Biochemist: The target is a Chloroflexota protein containing an AraC family ligand binding domain.

Its sequence is: MELKITPWTKEETATADELLEQMDDYDSKVYRWASPPDYVFAGHTHGYHKLLYVVEGSIKFDFPTRHKSVTLNPGDRLELPAGIRHSAIAGASGVECLEAHIY

The starting nanobody is: EVQLVESGGGVVQPGGSLRLSCAASGFTFSDYAMYWYRQAAGIERELIASINNNGWAYYVDSVKGRFTISRDNSENTMYLQMNSLRAEDTGLYYCAKPARPRGVIGFNAEYMDYWGQGTLVTVSS

A model of the two together, with the target as the first chain:
Amino acid sequence: MELKITPWTKEETATADELLEQMDDYDSKVYRWASPPDYVFAGHTHGYHKLLYVVEGSIKFDFPTRHKSVTLNPGDRLELPAGIRHSAIAGASGVECLEAHIY
Amino acid sequence: EVQLVESGGGVVQPGGSLRLSCAASGFTFSDYAMYWYRQAAGIERELIASINNNGWAYYVDSVKGRFTISRDNSENTMYLQMNSLRAEDTGLYYCAKPARPRGVIGFNAEYMDYWGQGTLVTVSS
């Protein structure tokens, strides 16, 4: 898995059901969660690969070792390899996400 | 030992109000997001509202504007103020505690390691 952002490209707003369908190809449990506006996810690494979709709101990820920052909006997909240091902050309207961990 | 005890359920007419309480003990209440679930007959438990450790509240669409979740960390108690009650609000109301302290609201019921026994709310005309 490589660090990859796939933006939503359709005119219609993504629905949670559509995004869950895109996750069905993985034999992994899906976690759904929401955070308040401006919530800070402190910098860290994981021993697993992460797949994440934004359902509603926005979230900005920062990858300091890759000199990269990205804001994810509804429908956008993040593929985050194990061992990549990252931090994030929820947008002004908060964020709701679907997340899976791949080992 | 963790305990969650709901109270405040009862019989009320449509358009009425009730205030539910969840008294918590056996853990550091102020560190945890807390959850209200509802179970109608023949249906699985559904999340209706949550409040994180800092007081940020999340509501499902069917209760927005009618229900207000709150907490009093000095009393280790969470509340649900239910206004404009409807027949479809009838059910058993549970409070729940997640396994891990979090500022983020997780939606999956298996995140919950303890549940109260519930308090019955009946909205009848």
């Amino acid at each position: 898995m490589e660090l990859k952002i796939t933006p939503w490209t359709k005119e219609e707003t993504a629905t949670a059901d559509e995004l869950l369908e895109q996750m069905d190809d993985y034999d992994s449990k899906v976690y759904r969660w929401a955070s308040p506006p401006d919530y800070v996810f402190a910098g860290h690494t994981h021993g697993y690969h992460k797949l994440l979709y934004v359902v509603e709101g926005s979230i900005k990820f920062d990858f300091p070792t890759r000199h990269k920052s990205v804001t994810l909006n509804p429908g956008d997909r993040l593929e985050l390899p194990a061992g990549i240091r990252h931090s994030a902050i929820a947008g002004a309207s908060g964020v709701e996400c679907l997340e899976a961990h791949i080992y | 030992e963790v305990q969650l005890v709901e109270s405040g359920g009862g019989v009320v007419q449509p358009g009425g109000s009730l205030r539910l309480s969840c008294a918590a003990s056996g853990f550091t209440f102020s560190d945890y997001a807390m959850y209200w679930y509802r179970q109608a007959a023949g249906i699985e438990r559904e999340l209706i509202a949550s409040i994180n450790n800092n007081g940020w509240a999340y509501y499902v669409d069917s209760v927005k504007g009618r229900f207000t979740i709150s907490r009093d960390n000095s009393e280790n108690t969470m509340y649900l103020q239910m206004n404009s009650l409807r027949a479809e609000d009838t059910g058993l109301y549970y409070c729940a505690k997640p396994a891990r302290p979090r500022g983020v609201i997780g939606f999956n019921a298996e995140y919950m390691d303890y549940w109260g026994q519930g308090t019955l709310v009946t909205v009848s005309s």

Where do they meet?

Structural biologist: Mainly along the target strand from Tyr31 to Ser35, with nearby loop residues and Tyr39, Phe41 and Glu96. All structures and binding outcomes here are computed predictions, not measurements. Numbering is sequential along each chain.

Biochemist: In the model, does the binder substitution Y111F tighten or loosen the complex?

Structural biologist: It tightens the modelled complex and becomes the baseline. This CDR3 ring rests against target Tyr31 with or without its hydroxyl, so a less polar ring may suit the spot. Binder Val104 meanwhile loses contact with target Trp33.

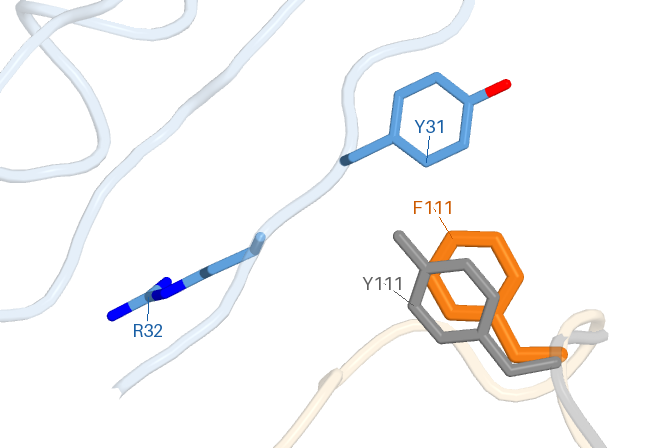
Y111F beside target Tyr31 and Arg32, with the old side chain gray, the new one orange and target residues blue. Each close-up shows one of several predicted models, with close polar atoms joined by dashes; only those that persist from model to model count as bonds in the text.

Biochemist: Is F107V harmful or helpful?

Structural biologist: Harmful, by prediction. Valine keeps this CDR3 position's backbone hydrogen bond and packing with target Arg32, but loses the ring's contacts with target Trp33, Ala34 and Glu96. It is probably too small to cover them.

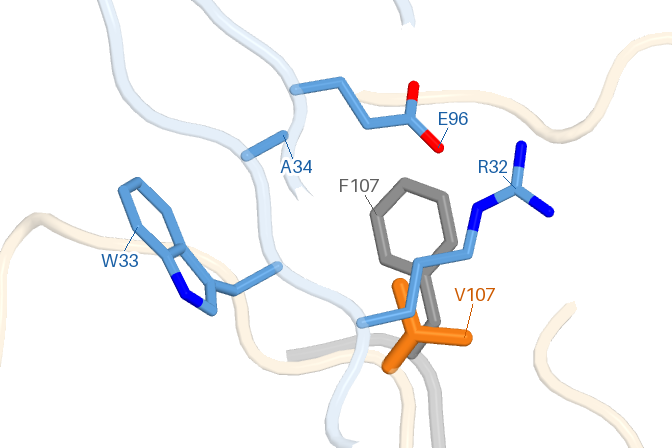
F107V with target Arg32, Trp33, Ala34 and Glu96.

Biochemist: Would F107Y be worth keeping?

Structural biologist: No, predicted binding declines. Tyrosine preserves the ring's contacts and hydrogen-bonds to target Glu96, which loses its bond to binder Tyr58. The new bond may not repay the cost of accommodating a hydroxyl.

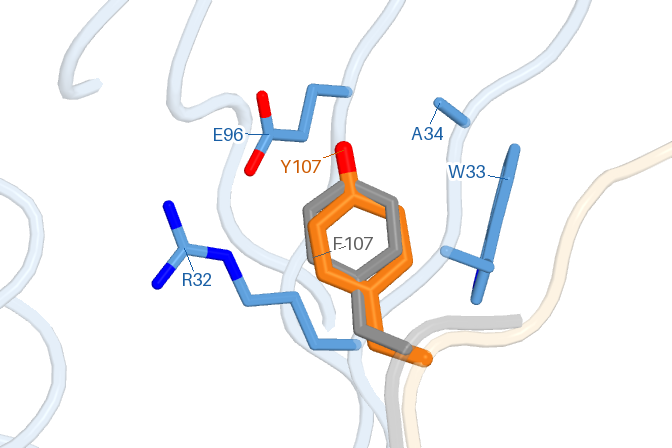
F107Y with target Arg32, Trp33, Ala34 and Glu96.

Biochemist: Would the nanobody bind better or worse after W56P?

Structural biologist: Far worse, the prediction says. This CDR2 tryptophan lies across target Ala34 through Pro37, and the proline design cannot be placed reliably. Losing the broad ring, constraining the backbone, or both could be responsible.

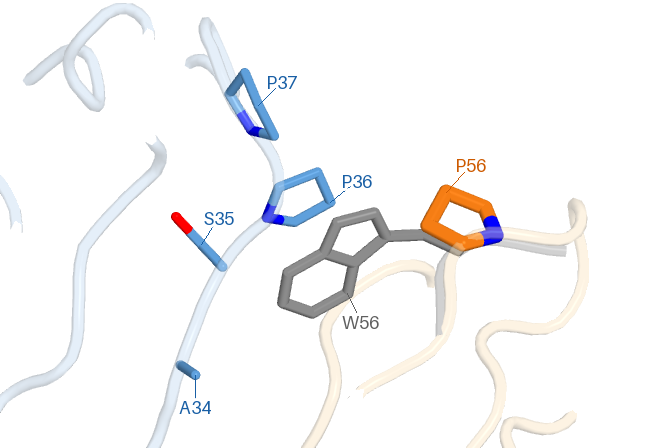
W56P laid onto the baseline's pose, with target Ala34 through Pro37.

Biochemist: Does F107W tighten or loosen the complex?

Structural biologist: It loosens the modelled complex. Tryptophan reaches the same target residues as phenylalanine, and binder Asn108 gains contact with target Tyr31, so contacts alone don't explain it. Taken with valine and tyrosine, it suggests that phenylalanine's size and shape fit best.

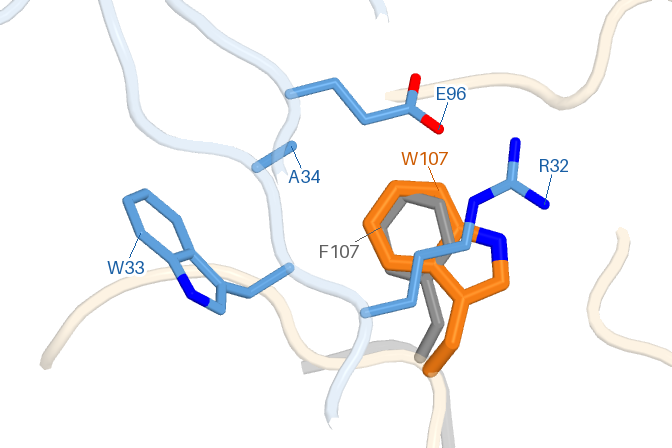
F107W with target Arg32, Trp33, Ala34 and Glu96.

Biochemist: Does Y58W harm or help?

Structural biologist: Neither; it is predicted to be roughly neutral, so the baseline stands. The CDR2 tyrosine touches target Ala34 and hydrogen-bonds to target Glu96, whereas tryptophan makes no lasting contact. Those interactions appear dispensable.

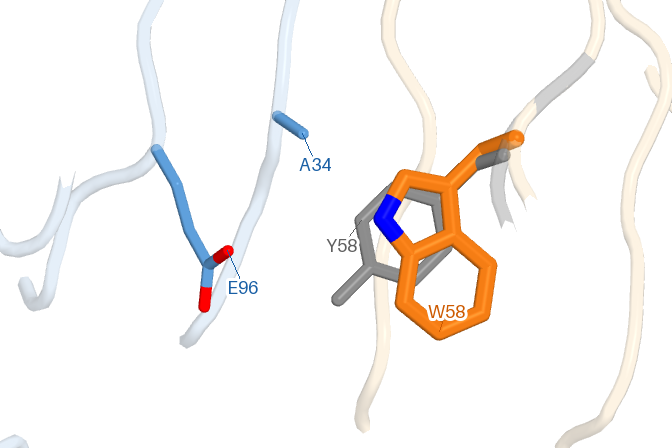
Y58W with target Ala34 and Glu96.

Biochemist: Is R102T worth adopting?

Structural biologist: Yes, predicted binding improves, and it joins the baseline. The CDR3 arginine has no stable target partner, while threonine grazes target Tyr39. Binder Val104 trades target Ser35 for Trp33, and binder Tyr58 loses its bond to target Glu96. A shorter, uncharged residue may let the loop settle better.

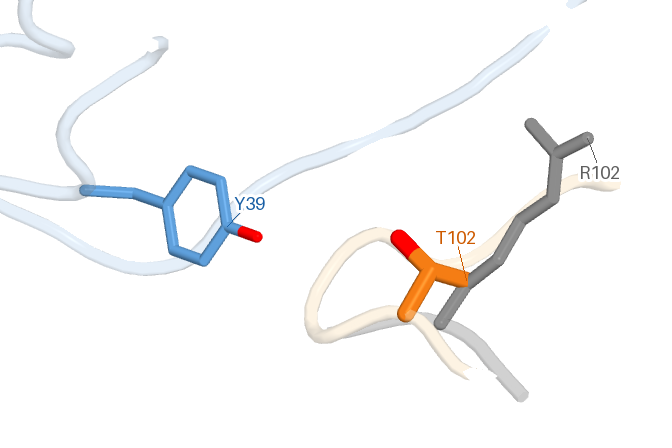
R102T with target Tyr39.

Biochemist: Is binding better or worse after G55D?

Structural biologist: Neither; it is expected to be similar, and glycine stays. Neither residue engages the target steadily from this CDR2 position, which may be why the added charge matters little.

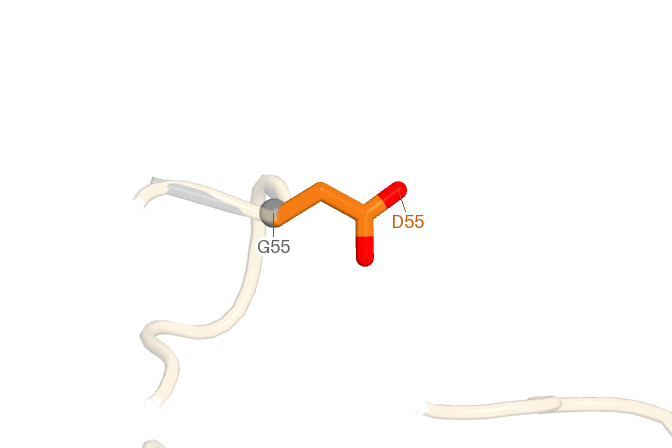
G55D, with no target residue close enough to draw.

Biochemist: Does N108V make the complex tighter or looser?

Structural biologist: Much looser in the model. In CDR3, asparagine hydrogen-bonds to the target backbone at Val30 and Arg32. Valine's side chain cannot, and only brushes that stretch. The salt bridge from binder Glu110 to target Lys29 also disappears, suggesting that the amide anchors this part of the loop.

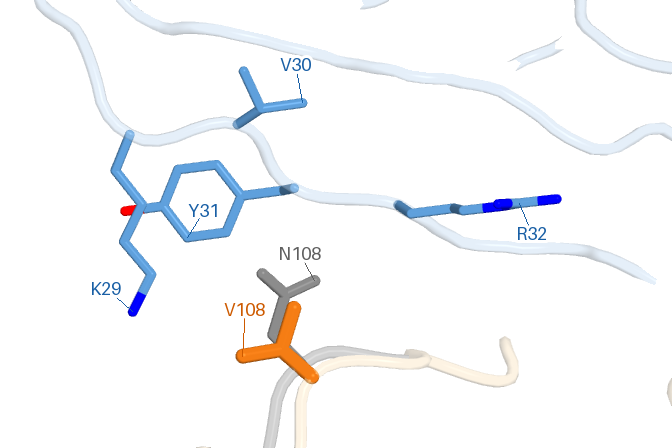
N108V with target Lys29 through Arg32.

Biochemist: Is N52F harmful or helpful?

Structural biologist: Harmful, as modelled. The CDR2 asparagine just reaches target Pro36, and phenylalanine presses against it. Binder Tyr58 gains contact with target Glu96, but binder Val104 loses target Tyr39, so the bulk may disturb neighboring packing.

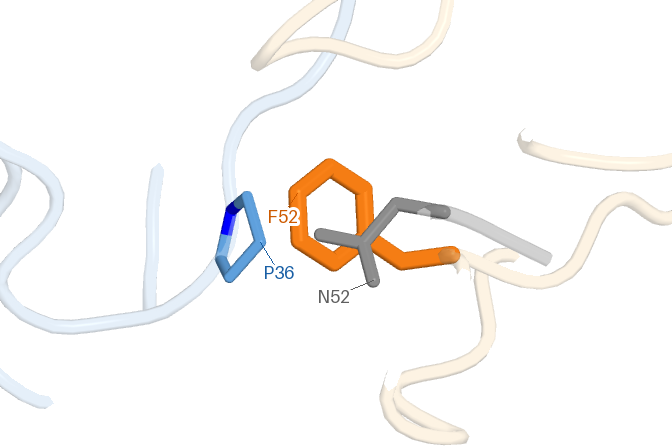
N52F with target Pro36.

Biochemist: Would I105F be worth keeping?

Structural biologist: No, predicted binding falls sharply. This CDR3 position keeps its backbone hydrogen bond to target Ala34 and now packs there too, while binder Trp56 loses that contact. The ring may crowd the tryptophan, and new contacts from binder Tyr58 and Val104 don't compensate.

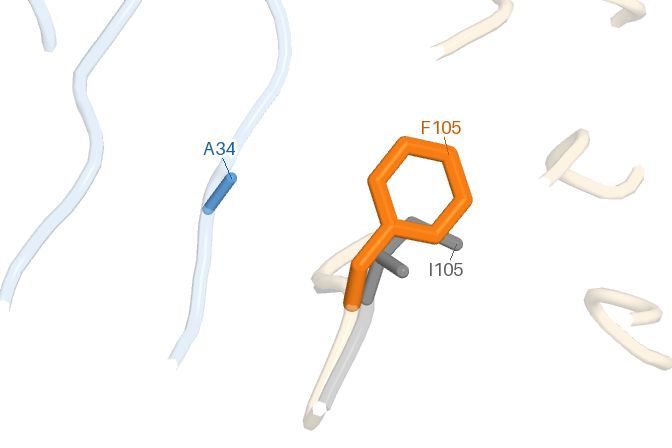
I105F with target Ala34.

Biochemist: Would the nanobody bind better or worse with P98G?

Structural biologist: Better, by prediction, and this design becomes the baseline. Neither residue holds the target directly, but glycine's flexibility may let CDR3 reseat. Binder Ile105, Glu110 and Phe111 gain packing against target Ala34, Tyr31 and Arg32 respectively, although binder Trp56 loses target Pro37.

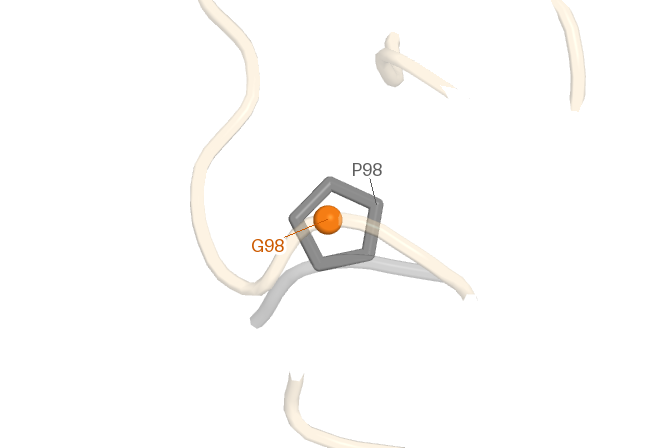
P98G, with no target residue close enough to draw.

Biochemist: Does E110R tighten or loosen the complex?

Structural biologist: It loosens the computed complex. The CDR3 glutamate lies against target Lys29 and Tyr31 and forms a salt bridge with the lysine. Arginine instead hydrogen-bonds to the target backbone at Ser28 and Val30, apparently a poor exchange for packing and complementary charge.

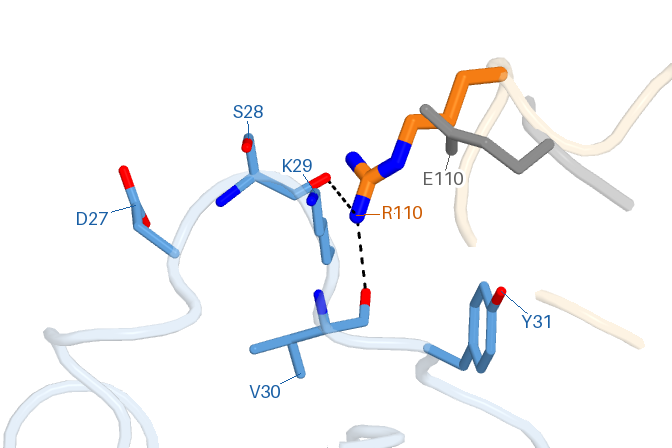
E110R with target Asp27 through Tyr31.

Biochemist: Does F111R harm or help?

Structural biologist: It harms predicted binding. In the baseline, phenylalanine spans target Tyr31, Arg32 and Trp33, while arginine retains only Tyr31. A nonpolar ring probably suits this aromatic patch better than a flexible, charged chain.

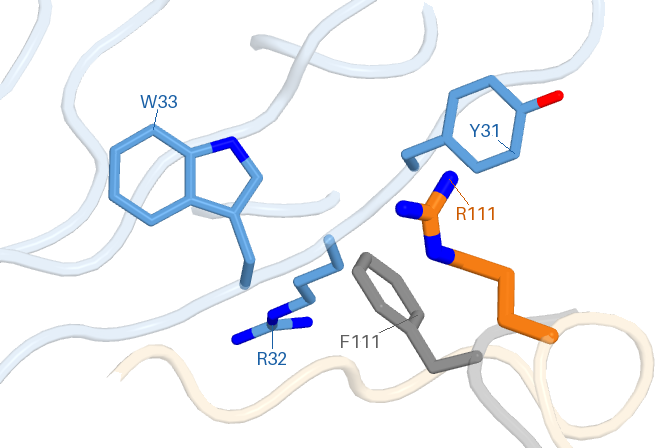
F111R with target Tyr31, Arg32 and Trp33.

Biochemist: Is N52H worth adopting?

Structural biologist: No, computed binding declines. Histidine packs against target Pro36 and Tyr39, where asparagine only skims the proline. However, binder Val104 loses target Tyr39, and binder Gly103's backbone hydrogen bond moves from that tyrosine to target Ser35. The ring seems to compete with CDR3.

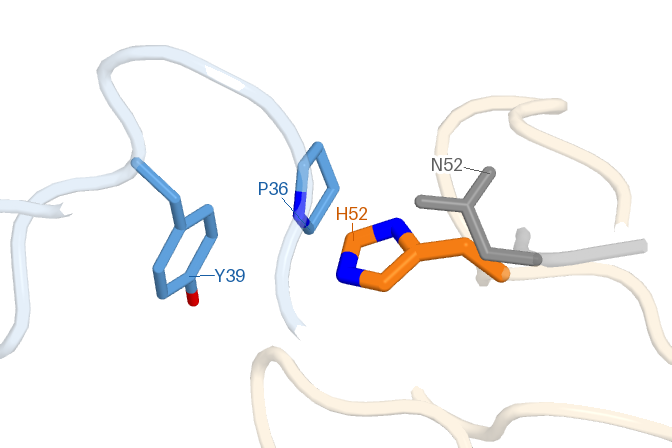
N52H with target Pro36 and Tyr39.

Biochemist: On the current baseline, is binding better or worse after N52F?

Structural biologist: Far worse in the prediction. Phenylalanine now lies against target Pro36 and Tyr39, with the same changes at binder Gly103 and Val104 as histidine, although binder Trp56 regains target Pro37. Each ring at position 52 separates binder Val104 from target Tyr39, which plausibly explains the penalty.

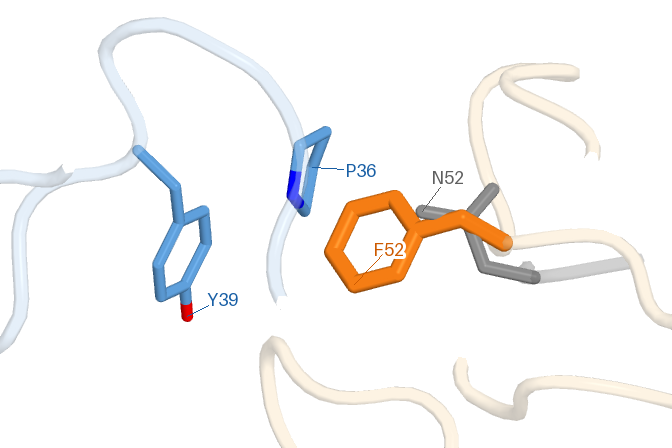
N52F with target Pro36 and Tyr39.

Biochemist: Which design is best overall?

Structural biologist: Y111F+R102T+P98G, which has a confidently modelled interface and is predicted to bind far better than the start.

Its sequence is: EVQLVESGGGVVQPGGSLRLSCAASGFTFSDYAMYWYRQAAGIERELIASINNNGWAYYVDSVKGRFTISRDNSENTMYLQMNSLRAEDTGLYYCAKGARPTGVIGFNAEFMDYWGQGTLVTVSS

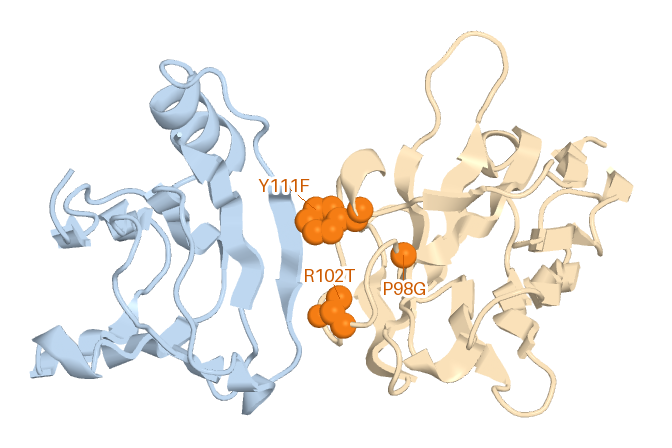
The final complex, with the target pale blue, the binder pale orange and Y111F+R102T+P98G as orange spheres.

Biochemist: What does this target want from a binder?

Structural biologist: The predictions favor a CDR3 that pairs with the target strand, through backbone hydrogen bonds from binder Ile105 and Phe107 and the amide of binder Asn108. Around these, they favor nonpolar packing from the binder: tryptophan at 56, phenylalanines at 107 and 111, and Val104 against target Trp33, Tyr39 and Phe41. They also prefer glutamate at 110 facing target Lys29, flexible glycine at 98, and small, polar threonine at 102, which hydrogen-bonds to target Tyr39 in the best design.

They disfavor rings at binder positions 52 and 105, proline at 56, valine at 108, arginine at 110 or 111, and shrinking or enlarging Phe107. Added contacts seem to offer little when they displace a well-placed neighbor.